The surface that the binder covers on this target, a PTS EIIA type-2 domain-containing protein from Acidobacteriota, is the side of a helix together with neighboring loops and strands. Hydrophobic side chains line its middle, and charged ones lie around the rim. The binder is a 64-residue minibinder with two helices. All structures and effects on binding described here are predicted by computation, and none has been measured.

Target sequence: MKIQTLIKSDHVYLSLQASDRAEALKIVSELTAPAVKLSAEVVEQGLLEREALGSTAIGGGFAIPHCKLRGLNEIAVTLARFRTPVTFGSPEGEGVRFLFVVLSPPDQPALHLQVLSQIARTLKDDVIRHRLLEVEDPVELIEIVKRAADGENL

Starting binder sequence: MSESEREKRKRRINMRIIRFLIQAAIEYIEDAKEESEEEEEDDEEEFEEVIEILRKAIALFLKA

Co-folded model of the target and the binder:
């Protein structure tokens, strides 16, 4: 499965504000919970428990918080951008502004890894990272991600 | 920022992405190990050996 089919326009949020990692993960959990039909507390706890094992920040202003959640039937991807950088516990000192949040059923570990890998590969391109931090139109943002995941140049 | 500084930042981010991918693979292998808990020690020992190799690889990347 390609991440292009997982990114939906109503799961893209571009003007969020949080003061730290815990608040950022709480906010995205509250935003994603209705769509996955789980309580926000369950989503938040899963993301916090995974993050505690080691930061999912990859640099350049990006992190890929993820976890496996019972009760989920399909992988859910949420894109969240914050107005100011948030510390994500990474080795220094770059804050994170953009999250790719990945929630997965526990019985699909290969697909979970495939989705994480596709996102990380997309974020290797510094032009893509710069564009994702600048773009104000969520429709254009989704198109940038979809084209980059297909290997298209922008 | 100078061209040399941009290239160093790109390399650092690429190394962090590689580390993220290795960590994600470790997580996948840990799940596979738990699914084989009915099997005796042979499968579990192989999974532990691969995990240890990958953790050593992460440590080398961080020091290079």
């Amino acid at each position: 499965m390609k991440i292009q089919t997982l990114i939906k326009s109503d799961h893209v949020y571009l003007s969020l504000q949080a003061s730290d990692r815990a608040e950022a993960l709480k906010i995205v959990s509250e935003l994603t919970a209705p769509a996955v039909k789980l309580s926000a507390e369950v989503v938040e706890q899963g993301l916090l428990e995974r993050e505690a094992l080691g930061s999912t920040a990859i640099g350049g202003g990006f992190a890929i918080p993820h976890c496996k959640l019972r009760g989920l039937n399909e992988i859910a991807v949420t894109l969240a951008r914050f107005r100011t950088p948030v510390t994500f516990g990474s080795p220094e000192g770059e804050g994170v502004r953009f999250l790719f949040v990945v929630l997965s059923p526990p019985d699909q570990p290969a697909l979970h890894l495939q989705v994480l890998s596709q996102i990380a590969r997309t974020l290797k391109d510094d032009v893509i990272r710069h564009r994702l931090l600048e773009v104000e139109d969520p429709v254009e943002l989704i198109e940038i991600v979809k084209r980059a995941a297909d290997g298209e140049n922008l | 920022m100078s061209e040399s500084e941009r290239e160093k930042r790109k390399r650092r981010i690429n190394m962090r992405i590689i580390r993220f991918l290795i960590q994600a693979a470790i997580e996948y292998i840990e799940d596979a190990k738990e699914e084989s808990e009915e099997e005796e020690e042979d499968d579990e020992e192989e999974f532990e050996e691969v995990i240890e190799i990958l953790r050593k690889a992460i440590a080398l990347f961080l020091k290079a």

At the start, the binder's first helix makes the interface. Its Ile17, Phe20 and Leu21 cover a patch that includes target Ile58, Leu116 and Ala120, while its Arg16, Glu27 and Asp31 form salt bridges with target Glu94, Arg50 and Lys68, respectively. Every edit is to the binder, and each variant is made from and compared with the working design, the best one so far.

Ile17Ala and Tyr28Ser, both in the first helix, together give a poorer predicted binder. Ile17 rests on target Ile58, Ala120 and Lys124, and Tyr28 on target Pro109, Ala110 and Leu113. Shrinking both plausibly removes too much contact surface at once, but the variant has no reliable modelled placement, and neither edit can be blamed individually. The starting sequence remains the working design.

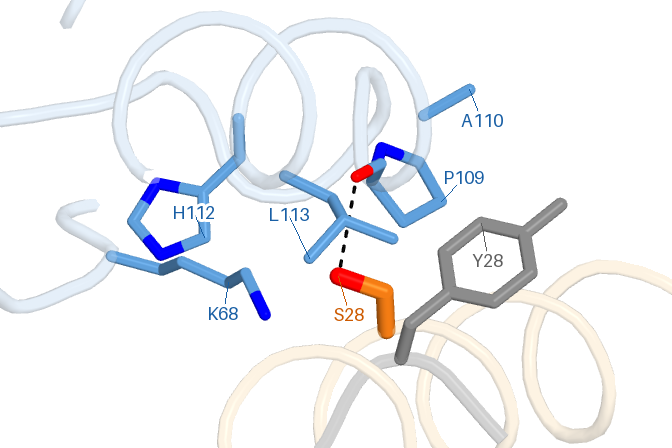
Tyr28Ser near target Pro109, Ala110 and Leu113, with the old side chain in gray, the new one in orange and target residues in blue. In every panel, a dashed line is a polar contact in that particular model; the description keeps to bonds found in a majority of the models.

Combining Ile17Asn, Phe20Tyr and Glu27Asp in the same helix is expected to reduce affinity greatly. Again the binder cannot be placed with confidence, so any explanation rests on the old contacts. Asparagine brings a polar amide to a hydrophobic site, and tyrosine adds a hydroxyl where Phe20 nestles among target Ile58, Ile64, His66, Leu116 and Ala120. The shorter aspartate may struggle to reach target Arg50 and His66, the partners of Glu27. All three edits are discarded.

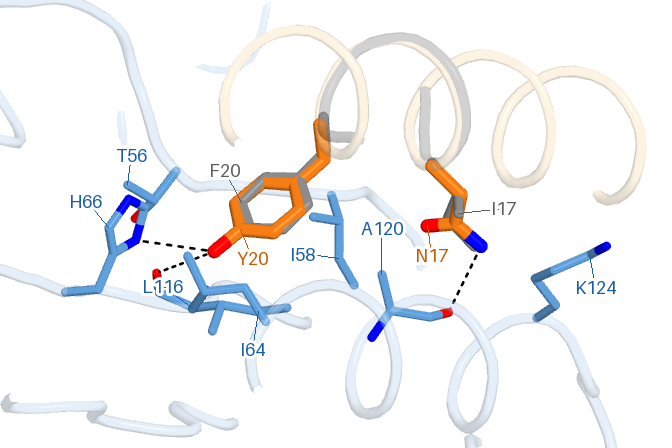
Phe20Tyr and Ile17Asn among target Ile58, Ile64, His66, Leu116, Ala120 and Lys124.

With Arg16Met, in the first helix, predicted affinity rises. Arginine lies against target Ile58 and pairs with target Glu94. Methionine gives up that salt bridge but covers both Ile58 and Gly59, suggesting that hydrophobic contact with this target loop is worth more than an exposed charge pair. Met16 enters the working design.

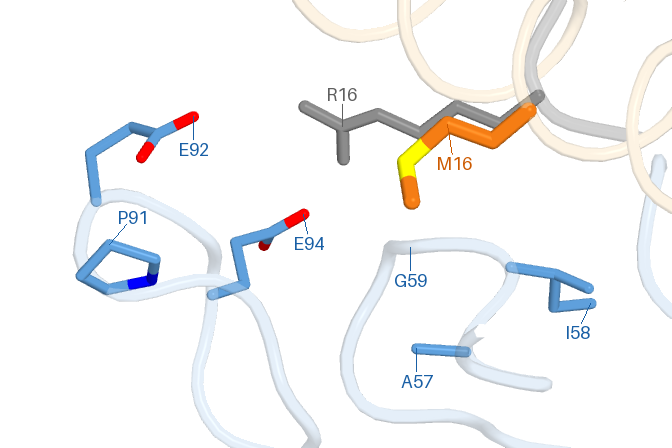
Arg16Met beside target Ile58, Gly59 and Glu94.

The first-helix pair Arg19Lys and Glu35Asp is predicted to be neutral. Arg19 only grazes target Ser55 and Ala57, and lysine makes no lasting contact. Glu35 has no regular partner, while aspartate just brushes target Pro109. Both edits preserve charge at the fringe of the interface, which probably explains the lack of effect. Neither is kept.

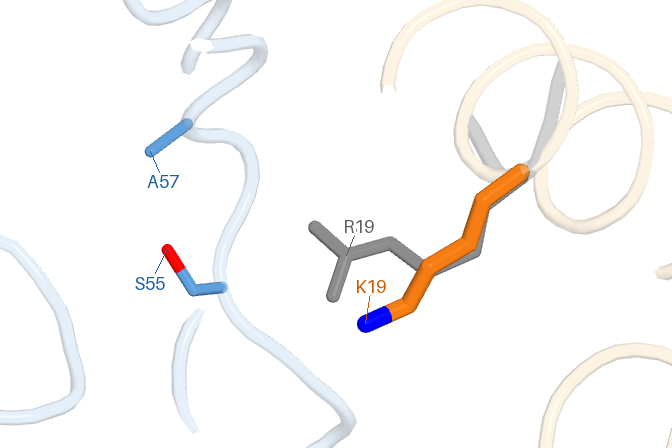
Arg19Lys near target Ser55 and Ala57.

Ile26Ala in the first helix, with Glu46Gln and Leu60Tyr in the second, is expected to enhance affinity. None of the old residues has a stable contact with the target, and neither does Ala26. The binder shifts, however, and Gln46 now meets target Pro109, while Tyr60 lies against target Arg121 and Lys124 and hydrogen-bonds to target Glu152. An aromatic ring is well suited to the long carbon stems of arginine and lysine. Engaging the second helix probably outweighs some lost first-helix packing, though the credit cannot be divided. All three edits are carried forward.

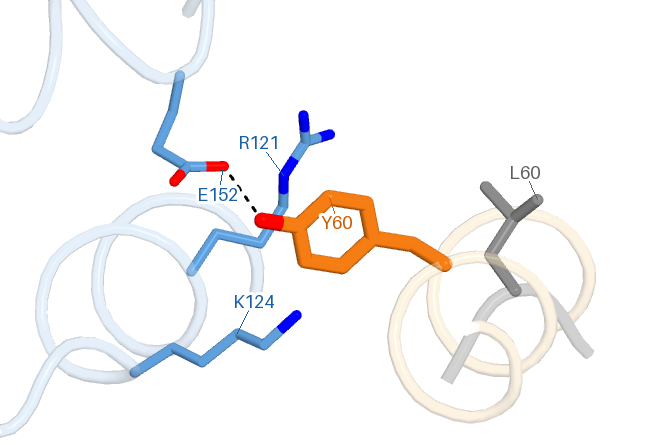
Leu60Tyr with target Arg121, Lys124 and Glu152, the old binder laid onto the new pose.

Ile53Tyr, midway along the second helix, is predicted to be harmful. Isoleucine fits against target Ala110, Leu113 and Gln114. Tyrosine reaches Gln114 and Ser117 and hydrogen-bonds to the Gln114 backbone, but leaves Ala110 and Leu113. The new bond apparently does not repay the lost hydrophobic fit, so Ile53 stays.

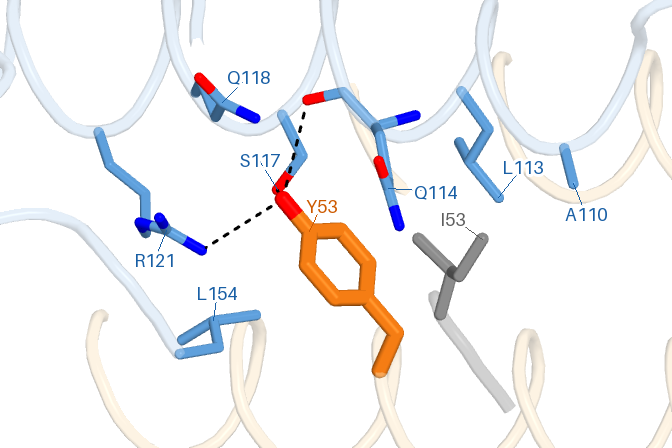
Ile53Tyr beside target Ala110, Leu113, Gln114 and Ser117.

Predicted affinity falls when Met16Gly in the first helix accompanies Glu49Ile in the second. Glycine has no side chain to cover target Ile58 and Gly59 as methionine does, and it also tends to destabilize helices. Ile49, although hydrophobic, makes less contact with target Ala110 than glutamate does. Either loss could contribute, and the pair is dropped.

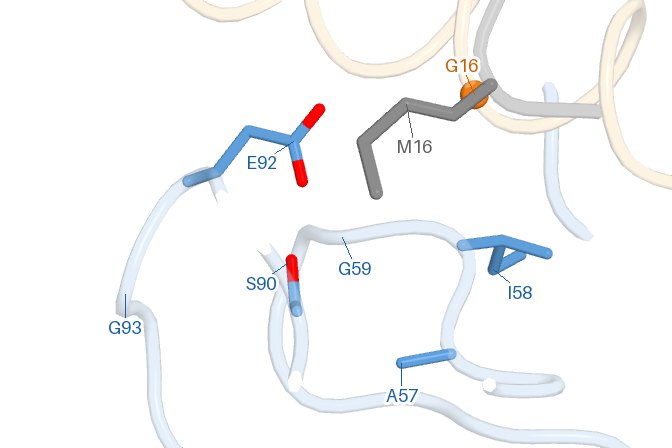
Met16Gly next to target Ala57, Ile58 and Gly59.

Leu21Met and Glu35Gln in the first helix, plus Tyr60Phe in the second, make a poorer predicted binder. Residue 21 keeps target Ser117 but trades Leu116 for Ala120, and Gln35 gains a contact with target Pro109. Phe60 still lies on target Arg121 and Lys124 and hydrogen-bonds to Lys124 through the backbone, but lacks the hydroxyl to bond with target Glu152. The lost Leu116 and Glu152 interactions are both plausible causes. The working design is unchanged.

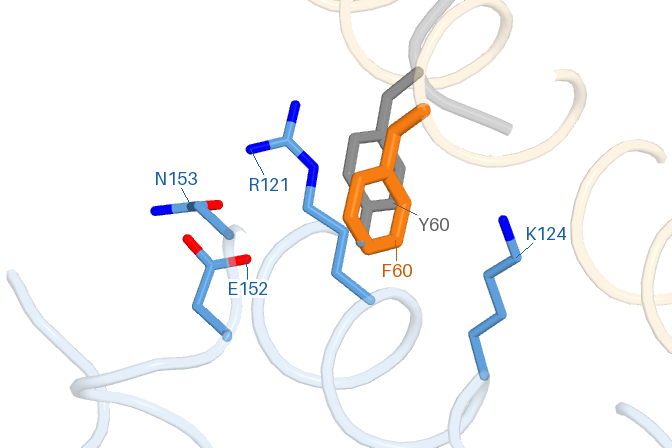
Tyr60Phe with target Arg121, Lys124, Glu152 and Asn153.

Ile17Leu, alone in the first helix, is predicted to be deleterious. Leucine retains isoleucine's contacts with target Ile58 and Ala120 and adds Leu123 and Lys124. Binder Met16 does lose target Gly59, but the contacts offer no clear explanation for the decline. The edit is not adopted here.

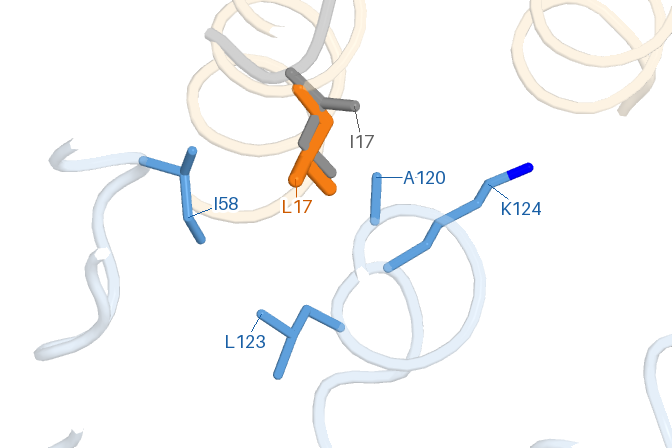
Ile17Leu among target Ile58, Ala120, Leu123 and Lys124.

Gln46Leu, in the second helix, is expected to reduce affinity. Glutamine sits against target Pro109, whereas leucine finds no consistent partner. Nearby, binder Glu49 and Val50 lose target Ala110 and Pro109, respectively, suggesting that this end of the helix is less well seated. Gln46 is retained.

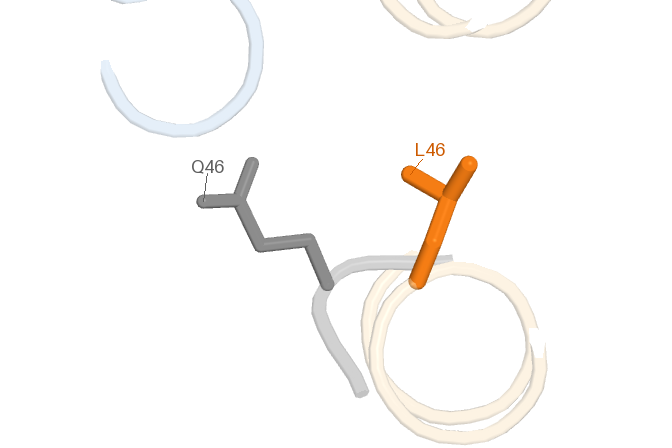
Gln46Leu, with the old binder laid onto the new pose and no target residue close enough to be drawn.

Three first-helix edits, Ile13Lys, Met16Ile and Tyr28Ser, yield a better predicted binder. Where Ile13 only skims the target, Lys13 forms a salt bridge with target Asp126, despite the like charge of target Arg129 nearby. Ile16 keeps target Ile58 and exchanges Gly59 for Pro91. Ser28 preserves tyrosine's contact with target Pro109 and adds hydrogen bonds to its backbone and to target Lys68. Binder Ala32 and Glu35 also reach the target, perhaps because the bulky ring is gone. Serine at 28 is therefore acceptable here, despite the earlier result alongside Ile17Ala. All three join the working design, with no single edit shown to be responsible.

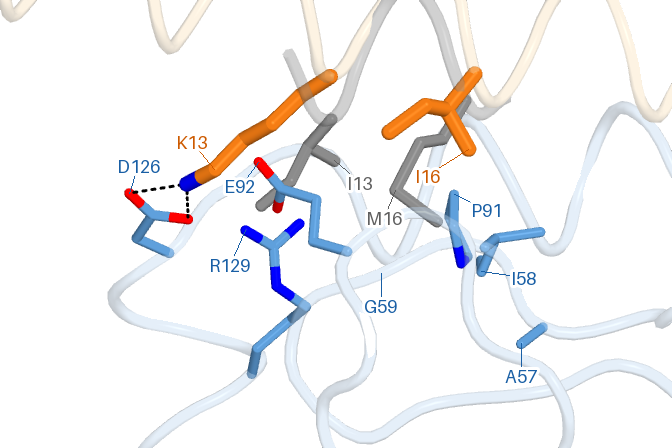
Met16Ile and Ile13Lys near target Ile58, Pro91, Asp126 and Arg129.

Ile17Leu in the first helix, paired with Val50Ile in the second, is predicted to be beneficial. Ile17 by now makes only glancing contact with target Ile58 and Ala120, while leucine settles against both and reaches Lys124. The larger Ile50 keeps target Ala110 and swaps Pro109 for Leu113, although binder Ser28 loses its bond to target Lys68. Since Ile17Leu alone was unfavorable earlier, either Val50Ile supplies the gain or the intervening edits have made a better setting for leucine. Both are carried forward.

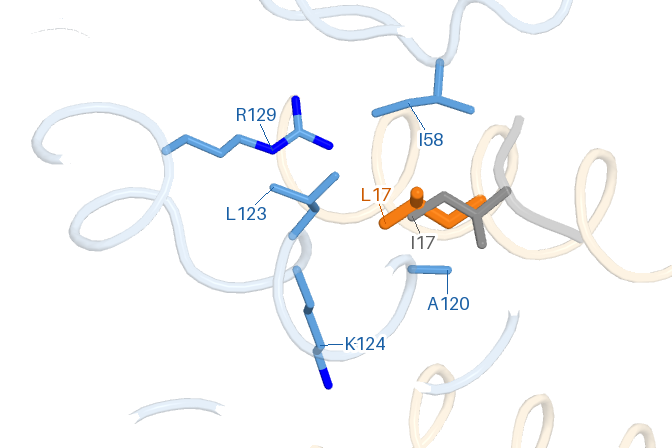
Ile17Leu with target Ile58, Ala120, Lys124 and Arg129.

Predicted affinity falls sharply with Ala57Leu in the second helix. Alanine scarcely reaches target Ser117 and Arg121, whereas leucine presses against both, and binder Leu21 loses target Leu116. The likely reading is that the helices approach too closely here to accommodate a large side chain, which wedges them apart. Ala57 stays.

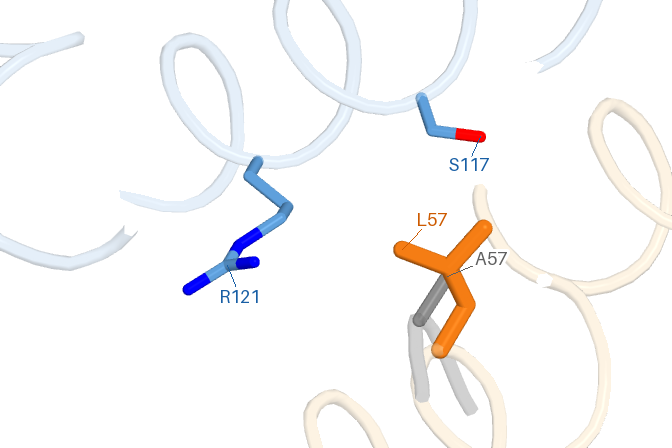
Ala57Leu facing target Ser117 and Arg121.

Lys10Gln, early in the first helix, is predicted to be harmless but no help. Lysine has no lasting partner, while glutamine hydrogen-bonds to the backbone of target Lys124. At the exposed rim, such a bond may merely replace one with water. The edit is not kept.

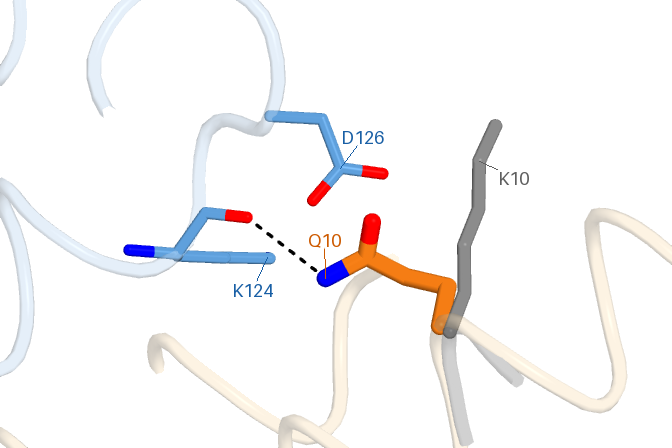
Lys10Gln near target Lys124 and Asp126.

When Lys10Gln is combined with nearby Arg12Lys, predicted affinity is about the same. Gln10 now only brushes target Lys124, and binder Lys13 loses its packing there. Lys12 reproduces arginine's contact and salt bridge with target Glu92, so either positive side chain appears to serve. The working design stands.

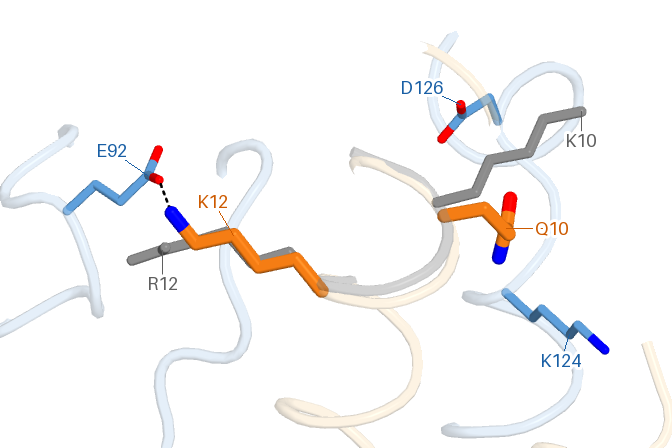
Arg12Lys and Lys10Gln with target Glu92, Lys124 and Asp126.

Asp31Met, late in the first helix, is predicted to be neutral. Aspartate's salt bridge with target Lys68 gives way to methionine lying on target Pro106, Pro109 and His112, and binder Glu34 takes over the pairing with Lys68. These gains seem to balance the losses, which include packing by binder Leu21 and Ile50. Asp31 is retained.

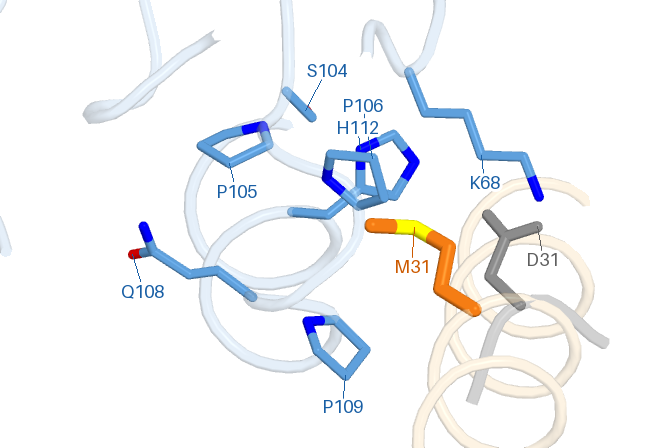
Asp31Met among target Lys68, Pro106, Pro109 and His112.

The best design overall is the one that introduced Ile17Leu with Val50Ile. It also carries Ile13Lys, Arg16Ile, Ile26Ala, Tyr28Ser, Glu46Gln and Leu60Tyr. It is a far better predicted binder than the start, and its interface is modelled with confidence.

Final binder sequence: MSESEREKRKRRKNMILIRFLIQAAAESIEDAKEESEEEEEDDEEQFEEIIEILRKAIAYFLKA

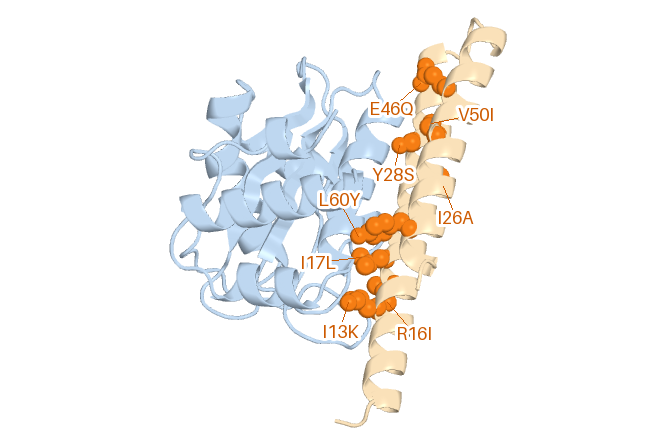
The whole final complex, with the target in pale blue, the binder in pale orange and side chains that differ from the start as orange spheres.

For this target, the predictions favor a hydrophobic center supplied by both binder helices. On the first, Ile16, Leu17, Phe20 and Leu21 cover the patch around target Ile58, Leu116 and Ala120. On the second, Ile50 and Ile53 fit against target Ala110 and Leu113, Gln46 meets target Pro109, and the rings of Tyr60 and Phe61 lie along target Arg121 and Lys124. Position 57 is best kept small, and a small polar serine can serve at 28.

Around the rim, the favored design offers complementary charges: positive residues at binder 12 and 13 for target Glu92 and Asp126, and negative ones at 27 and 31 for target Arg50 and Lys68, although methionine does about as well at 31. The predictions argue against bulk at 57, tyrosine at 53 and leucine at 46. Less certainly, because they came with other edits, they also disfavor glycine at 16, alanine or asparagine at 17, and a hydroxyl on the ring at 20. An added contact or hydrogen bond does not by itself raise predicted affinity, so each edit is best judged by how the whole interface responds.